The target is FAD synthase from Mesoplasma.

Target sequence: MELIKIEIDNLKVIAKKIAKFKRPFVATIGNFDGMHLYHQKVLAKAKEWSQYYDLPMVVISFSQNIYDYLNYEENRITSTKQKAEYIEKVYESELFIEVLTNDELVNTPKETFLNILKETFNIVRVVEGADFRFGAQGKGTVIDLQAVFGLENVWVEPRANEISSTKIRKLLKNGDKQAANDLLGIKVK

Starting minibinder: MKLTPEIKETLEKIADTIDKQAEIEEEEKKKPGFDVKEFFEKQIPVHQEYLRLMLELDELLQQ

Modelled complex:
């Protein structure tokens, strides 16, 4: 597995390395800090989807959580090396990209970030959690991924406690439109 | 505002697709030797319907 560290505004080296694979990727994007159960479920699904489509897997992570960066905090649990080694060993990803968390990244519009994923990283299929956010002001969601990559090319892993059939049936009995919006988490902040 | 009949129907279908995906996962895990190809052949159509229904619900809630 290759580990590559990049800045979002300096893509020449990564573009050359991506071209050498000569195949598009299945991707998952996240901080993956601490590798808790939800992270493991998303990574496992990405590996399974990579095997199903016979495509290489890429993991895209960040040098720091964007929330921590904006608040001048450092709450990192695991190093990039620890994350990459674990992910290679368990999920057999072929490429790990760490994007430097800086002002350029934080201010990257969601459309620009999506274009980088598709055109520079040569990603064709994406696996994410339902609460995934990206782009400037956190405006990017899994709906934006679906629009750019296509419904058939995006897997959205539900969180057990956010959306369940039990919660939906409870809503059907006692809820309203506001409760439906709140339960499904479709709104952007 | 109250849930319309269309929203209620869409919500019920979403709940059914969630249950179906869980059922497929549970049944495939019971088999000796997990078969990734067979799992996804069953799971992908249901997951795509789930995603389609979620987009439909979003549209209905914006009306």
């Amino acid at each position: 597995m290759e580990l590559i560290k990049i800045e979002i505004d300096n893509l020449k080296v990564i573009a050359k390395k991506i071209a050498k694979f000569k195949r598009p990727f299945v991707a998952t994007i996240g901080n993956f800090d601490g590798m808790h159960l939800y992270h493991q479920k998303v990574l496992a699904k990405a590996k399974e989807w990579s095997q199903y489509y016979d495509l290489p897997m890429v993991v895209i992570s960040f040098s720091q959580n964007i929330y921590d960066y904006l608040n001048y905090e450092e709450n990192r649990i695991t190093s990039t090396k620890q994350k990459a080694e674990y992910i290679e060993k368990v999920y057999e990803s072929e490429l790990f990209i760490e994007v430097l968390t800086n002002d350029e990244l934080v201010n990257t519009p969601k459309e620009t970030f999506l274009n980088i994923l598709k055109e520079t990283f040569n990603i064709v299929r994406v696996v994410e959690g339902a609460d995934f956010r990206f782009g400037a002001q956190g405006k990017g969601t899994v709906i934006d991924l679906q629009a750019v990559f296509g419904l058939e090319n995006v897997w959205v892993e539900p969180r057990a406690n956010e959306i369940s059939s039990t919660k939906i049936r409870k809503l059907l009995k006692n809820g309203d439109k506001q409760a439906a919006n709140d339960l499904l988490g479709i709104k952007v902040k | 505002m109250k849930l319309t009949p269309e929203i209620k129907e869409t919500l019920e279908k979403i709940a059914d697709t969630i249950d179906k995906q869980a059922e497929i996962e549970e049944e495939e895990k019971k088999k000796p030797g997990f078969d990734v190809k067979e799992f996804f052949e069953k799971q992908i159509p249901v997951h795509q319907e789930y995603l389609r229904l979620m987009l439909e619900l979003d549209e209905l809630l914006q009306q």

Every structure and binding outcome we discuss is a computed prediction, not a measurement.

## Variant 1: L11I/E12Q/E41F/L51E

In the prediction, L11I/E12Q/E41F/L51E appears to compromise binding. In the starting design, our first baseline, binder L11 rests against target I168, L171 and L172, and binder L51 against target L151 and V156. The variant cannot be placed reliably. Putting a charge into a hydrophobic contact at position 51 may be costly, but we cannot separate the four substitutions.

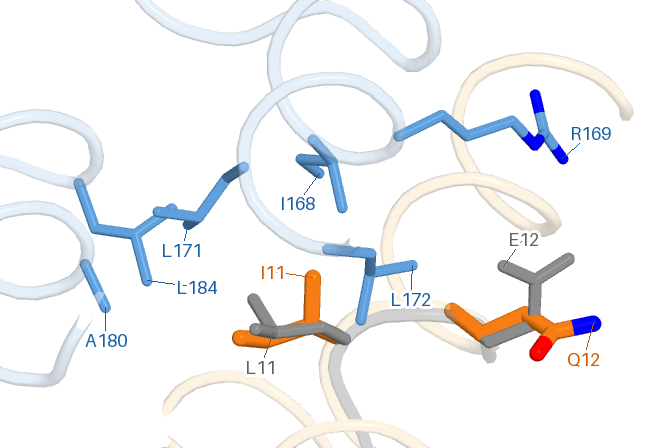
L11I and E12Q are laid onto the earlier pose, with old side chains gray, new ones orange, and target residues including I168, L171 and L172 blue. Only one of the repeated predictions is pictured each time, with dashes for its possible hydrogen bonds; the text follows the consensus of the predictions, so the two can differ.

## Variant 2: I7D/L61N

With I7D/L61N, predicted affinity stays about where it is. Binder D7 replaces packing against target K177 with a salt bridge, and binder N61 trades its packing for a hydrogen bond to target N181. The polar contacts seem roughly to repay what is given up, and we keep the starting design.

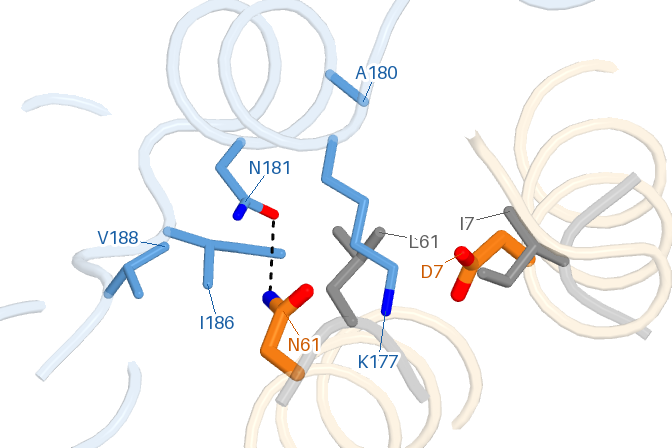
L61N and I7D are shown with target K177, A180 and N181.

## Variant 3: M1Q/Q43M

The binder with M1Q/Q43M is a stronger predicted hit than the baseline. At the binder's N-terminus, Q1 keeps the backbone hydrogen bond to target K177 and adds further hydrogen bonding to that residue. In helix 2, binder M43 lies against target W155 as the glutamine does, perhaps suiting the aromatic ring better. Either could be responsible, and both go forward.

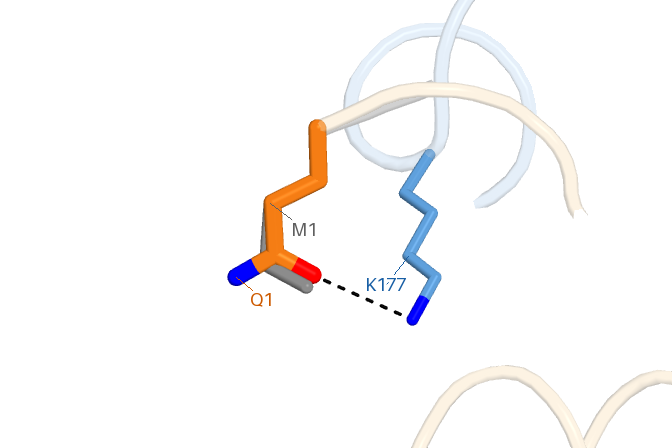
M1Q is shown beside target K177.

## Variant 4: F34I

Next comes F34I, whose computed binding is on par with the baseline. F34, in the binder's connecting loop, only grazes target E48, and isoleucine finds no lasting contact. There seems little to lose in this pose, and F34 stays.

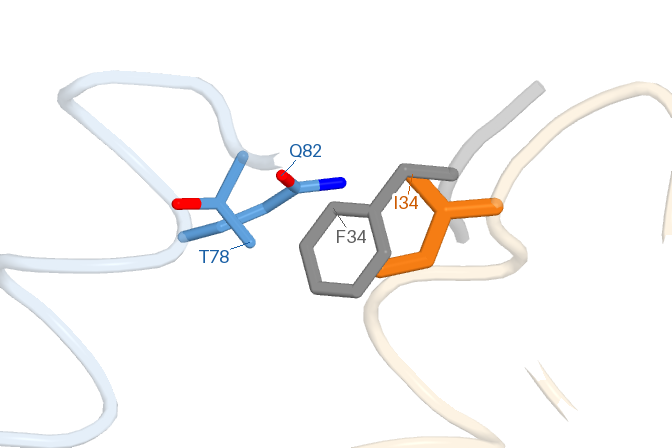
F34I is shown with target T78 and Q82, the old binder laid onto the new pose.

## Variant 5: H47N

Once we make H47N, binding is expected to increase. Binder H47 lies against target W155 and V156, whereas N47 hydrogen-bonds to target Q40 and Y86, so helix 2 now meets a different surface. Binder Q21 and E25 also pick up target L37, and binder F34 reaches target G34. A small amide that both donates and accepts hydrogen bonds plausibly favors this arrangement. N47 joins the baseline.

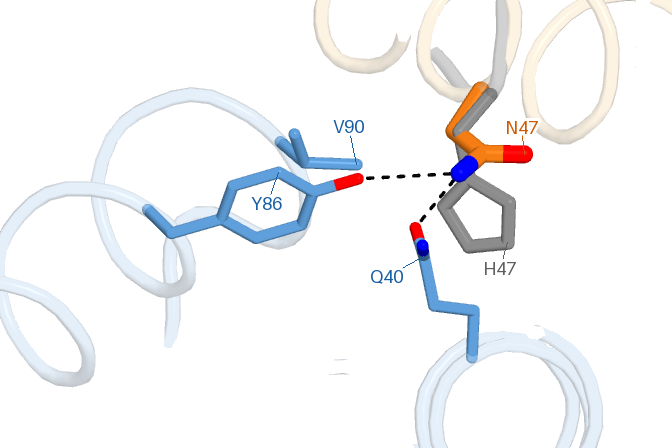
H47N is shown with target Q40, Y86 and V90, the old binder laid onto the new pose.

## Variant 6: F39Y

As modelled, F39Y appears to compromise binding severely. Binder F39 only brushes target G34 and M35. With tyrosine, that contact disappears, the binder moves, and its packing against target L37 and G34 goes too. The added hydroxyl may be hard to accommodate, though so faint a contact hardly explains so large a loss.

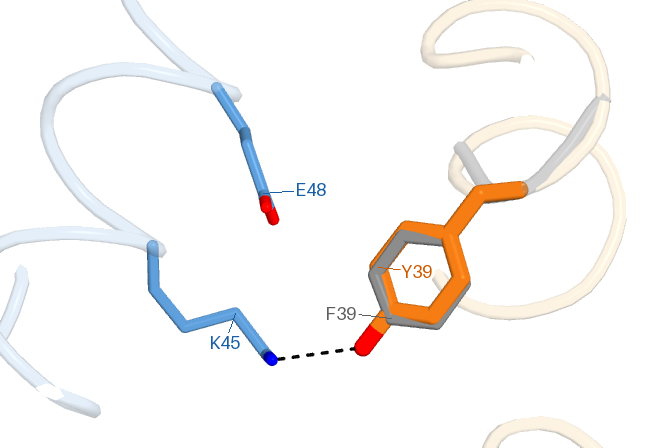
F39Y is shown with target K45 and E48, the old binder laid onto the new pose.

## Variant 7: V36I/Y50K/L55A/Q62N

With V36I/Y50K/L55A/Q62N, predicted affinity falls sharply. Along helix 2, binder V36 meets target T78 and Q82, binder Y50 meets target A44, and binder L55 meets target E48 and Q51. The variant sits differently, and none of the new side chains holds a contact. Losing bulky packing residues is a reasonable suspect, but no substitution is isolated.

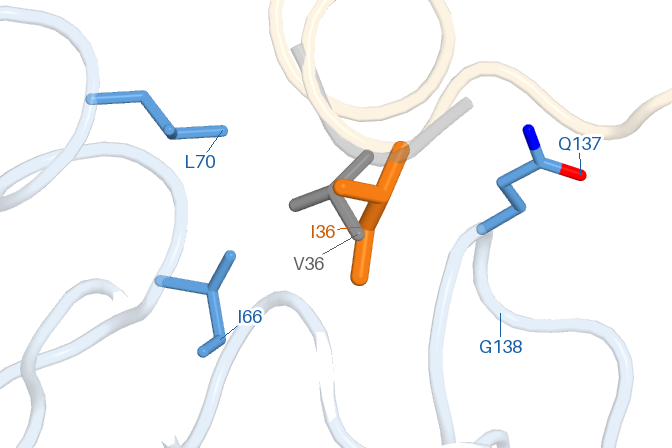
V36I is shown with target I66, L70, Q137 and G138, the old binder laid onto the new pose.

## Variant 8: D19E/F39Y/F40R/I44V

The binder with D19E/F39Y/F40R/I44V is a far weaker predicted hit, with no dependable placement. In the baseline, binder F40 nestles among target M35, T78, Q82 and Y86, binder I44 covers target Y86 and V90, and binder D19 bonds to target S165 and R169. A charged arginine and a smaller valine could spoil the packing, but F39Y is already damaging alone.

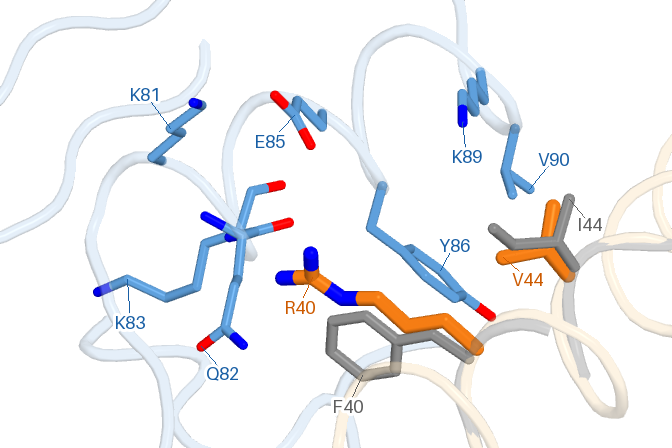
F40R and I44V are laid onto the earlier pose near target Q82, Y86, K89 and V90.

## Variant 9: F34L

For F34L, computed binding is much weaker than the baseline's. Binder F34 now lies against target G34 and I77. Leucine holds neither, and the binder slips away from target L37. Recall that isoleucine here is neutral in the earlier baseline, where F34 hardly participates. The ring seems to matter once the pose gives it a surface to cover.

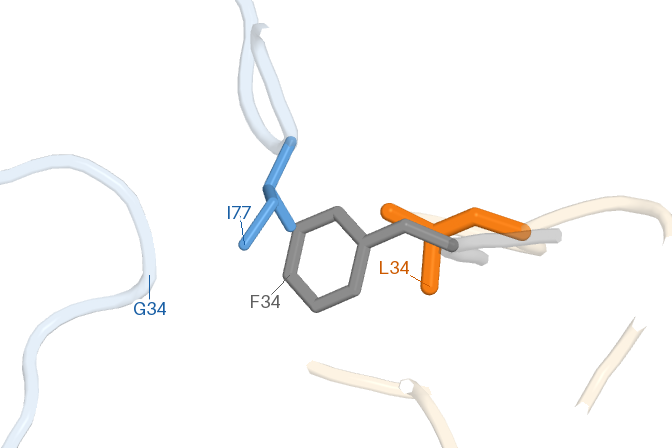
F34L is shown with target G34 and I77.

## Variant 10: I7S/Q48L

Once we make I7S/Q48L, binding is expected to drop steeply. Binder S7 loses the packing against target K177. Binder L48 loses both the hydrogen bond to the backbone of target K89, which a leucine side chain cannot make, and the contact with target V90. Either loss could matter, and the baseline remains M1Q/Q43M/H47N.

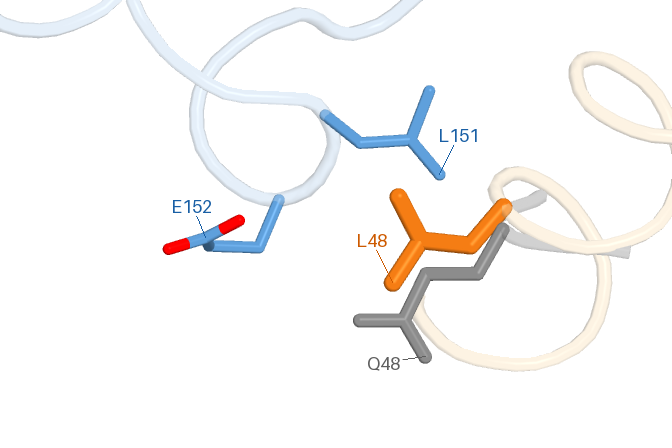
Q48L is shown with target L151 and E152, the old binder laid onto the new pose.

## Variant 11: I7M/E12D/K29R/V36I

In the prediction, I7M/E12D/K29R/V36I appears to boost binding greatly. Binder K29, in helix 1, has no stable partner, but R29 lies against target H36 and hydrogen-bonds to it and to the backbone of target G34. Binder I36 takes over the contact with target G34 from binder F34, while binder M7 and D12 retain target K177 and L172, respectively.

Arginine's flat, donor-rich guanidinium is an attractive explanation, although the gain belongs to the set. All four substitutions enter the baseline.

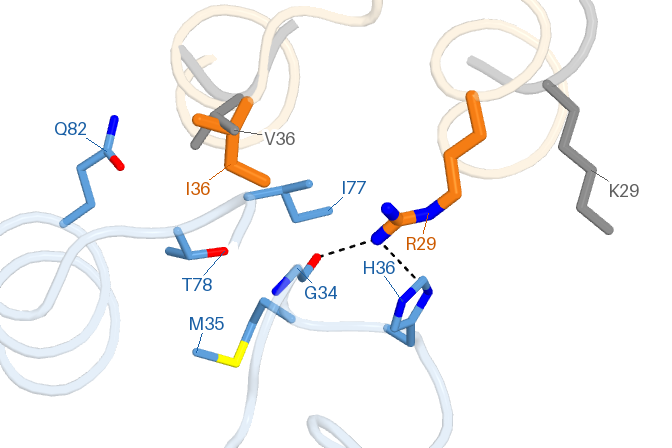
V36I and K29R are shown with target G34, M35, H36 and I77.

## Variant 12: I18Q/E25Y/I44D/L57F

With I18Q/E25Y/I44D/L57F, predicted affinity plunges, and no trustworthy pose emerges. In the baseline, binder I18 touches target I163 and S164, and binder I44 touches target Y86, K89 and V90. Making these residues polar or charged probably undermines both helices' packing, though the new aromatic rings may contribute too.

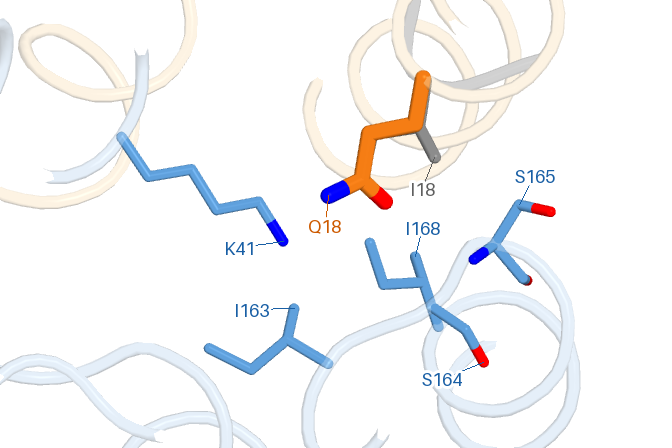
I18Q is shown with target K41, I163, S164 and I168.

## Variant 13: D19G/Y50V/M54I/D58E

The binder with D19G/Y50V/M54I/D58E is a much weaker hit by prediction, again without a reliable pose. Glycine removes the binder carboxylate that engages target S165 and R169, and valine removes the hydroxyl available to target K41. Glycine and beta-branched residues are also less comfortable in helices, so several causes are plausible.

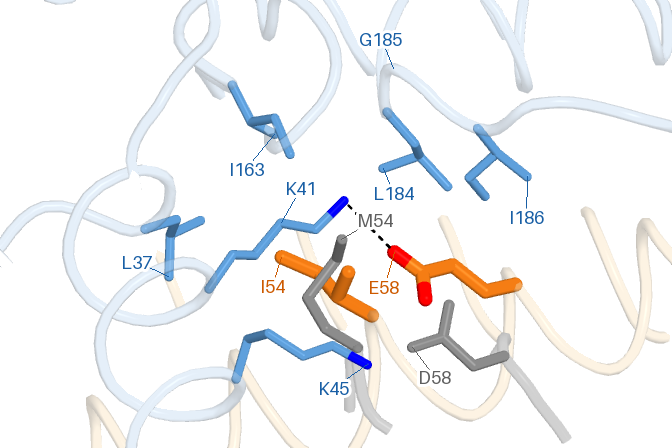
M54I and D58E are shown with target K41, K45, L184 and I186.

## Variant 14: Q21A/A22P/R29Q/F39Y

Turning to Q21A/A22P/R29Q/F39Y, we find modelled binding far below the baseline. Binder A21 gives up target L37 and K41, and binder Q29 gives up target G34 and H36. Helix 2 relocates, with binder Y39 hydrogen-bonding to target K45, and proline may also distort helix 1. A new hydrogen bond evidently need not signal a better interface.

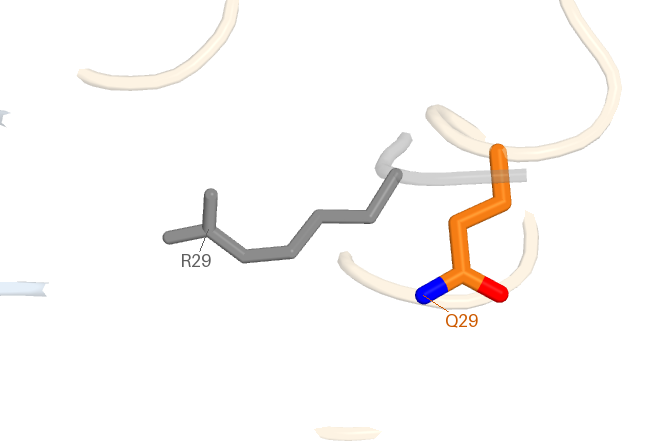
R29Q is shown with the old binder laid onto the new pose and no target residue near enough to draw.

## Variant 15: D12Q/L51F

Once we make D12Q/L51F, binding is expected to decrease greatly. Binder Q12 still meets target L172, and binder F51 adds target V90 to its neighbors A44, K47 and Y91. However, binder Q48 loses target V90, and binder M54 and L55 lose target E48. The larger ring may displace its neighbors, though we cannot exclude the lost charge at position 12.

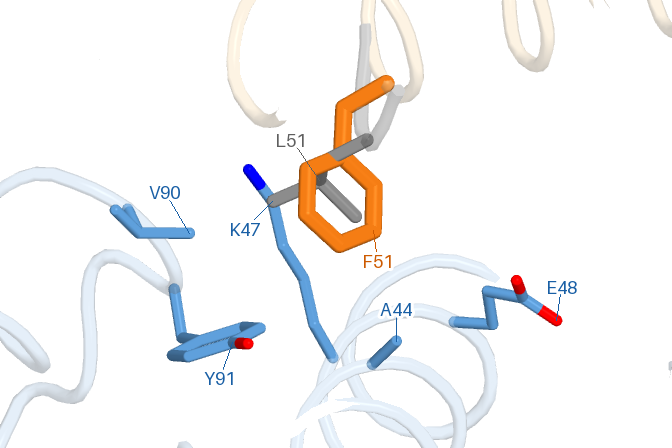
L51F is shown with target A44, K47, V90 and Y91.

## Variant 16: E25M

As computed, E25M appears to compromise binding badly. Binder M25 still touches target L37, but binder R29, a helical turn away, loses its hold on target G34 and H36. One inference is that the glutamate positions the arginine, something neutral methionine would do poorly.

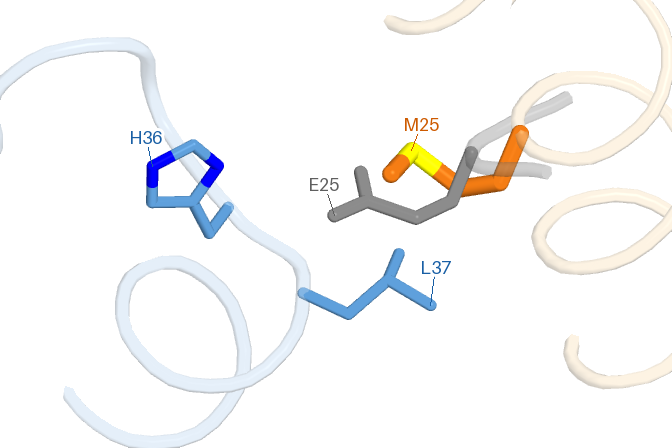
E25M is shown with target H36 and L37.

## Variant 17: I18W

With I18W, predicted affinity falls a long way. Binder W18 keeps target I163 and S164 and also reaches K41, S165 and I168. Meanwhile, binder I14, M54 and L57 lose target I168, E48 and L184, respectively. Tryptophan may act as a wedge, gaining contacts at the expense of both helices.

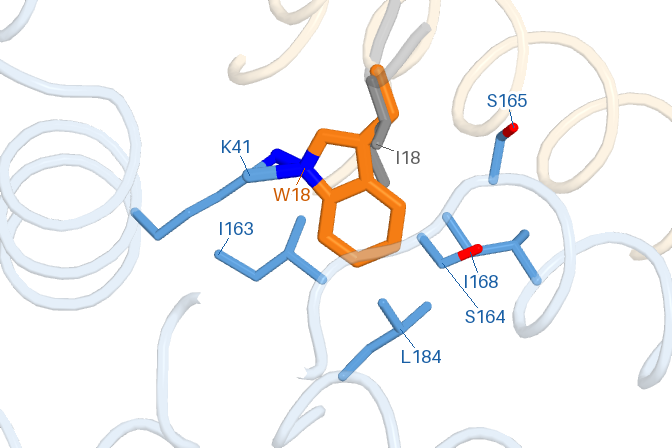
I18W is shown with target K41, I163, S164, S165 and I168.

## Variant 18: L3R

The binder with L3R is a far weaker predicted hit than the baseline. Binder L3 rests on the target loop at G175 and D176, where arginine finds no lasting partner despite the nearby acid. Binder Q1 also releases target K177, and binder K8 and D12 release target L172, suggesting that leucine anchors this end.

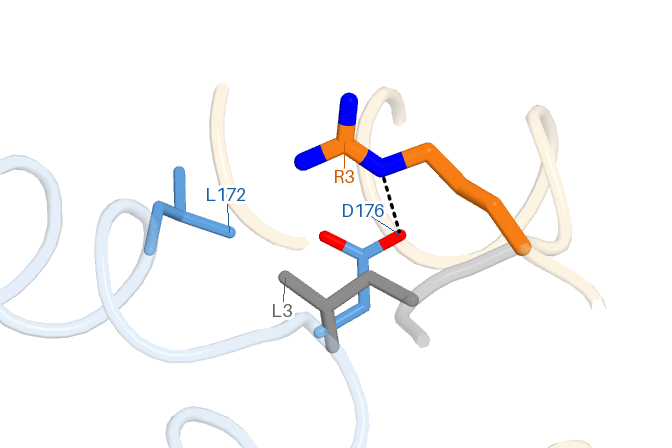
L3R is shown with target L172 and D176, the old binder laid onto the new pose.

## What the predictions favor

The best design is variant 11, which carries M1Q/I7M/E12D/K29R/V36I/Q43M/H47N and is predicted to bind far better than the start.

Final sequence: QKLTPEMKETLDKIADTIDKQAEIEEEERKKPGFDIKEFFEKMIPVNQEYLRLMLELDELLQQ

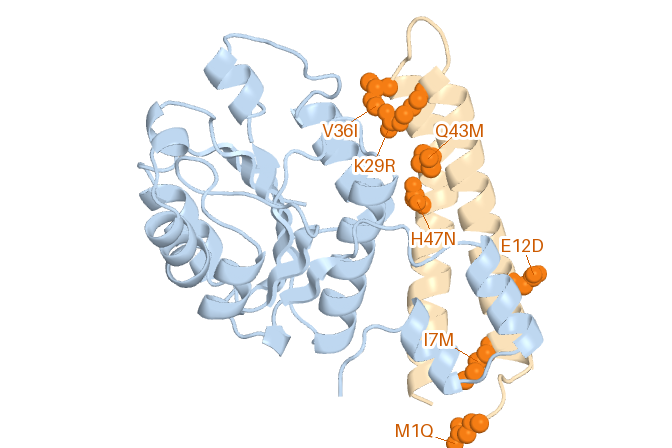
The final complex is shown with the target pale blue, the binder pale orange, and side chains that differ from the start as orange spheres.

From the binder's N-terminus through helix 1, the predictions favor moderately sized hydrophobic residues: L3 on target G175 and D176, L11 on target I168 and L172, and I18 on target I163 and S164. Binder acids D16 and D19 pair with target R169. Farther along, binder R29 engages target G34 and H36, apparently supported by binder E25.

On helix 2, they favor amides at binder positions 47 and 48, bonding to target Q40, Y86 and the K89 backbone. Around these, binder F40, I44 and L51 cover the target surface around Y86, V90 and Y91, and binder Y50 bonds to target K41. Of these helix 2 residues, only N47 is supported by a single substitution.

The predictions disfavor tryptophan at binder position 18, arginine at 3, methionine at 25, tyrosine at 39, and leucine at 34 when the ring there is engaged. Less directly, they caution against extra bulk at 51, charges at 40 and 44, and helix-breaking residues. Overall, they favor side chains that fit their own site while leaving their neighbors' contacts intact.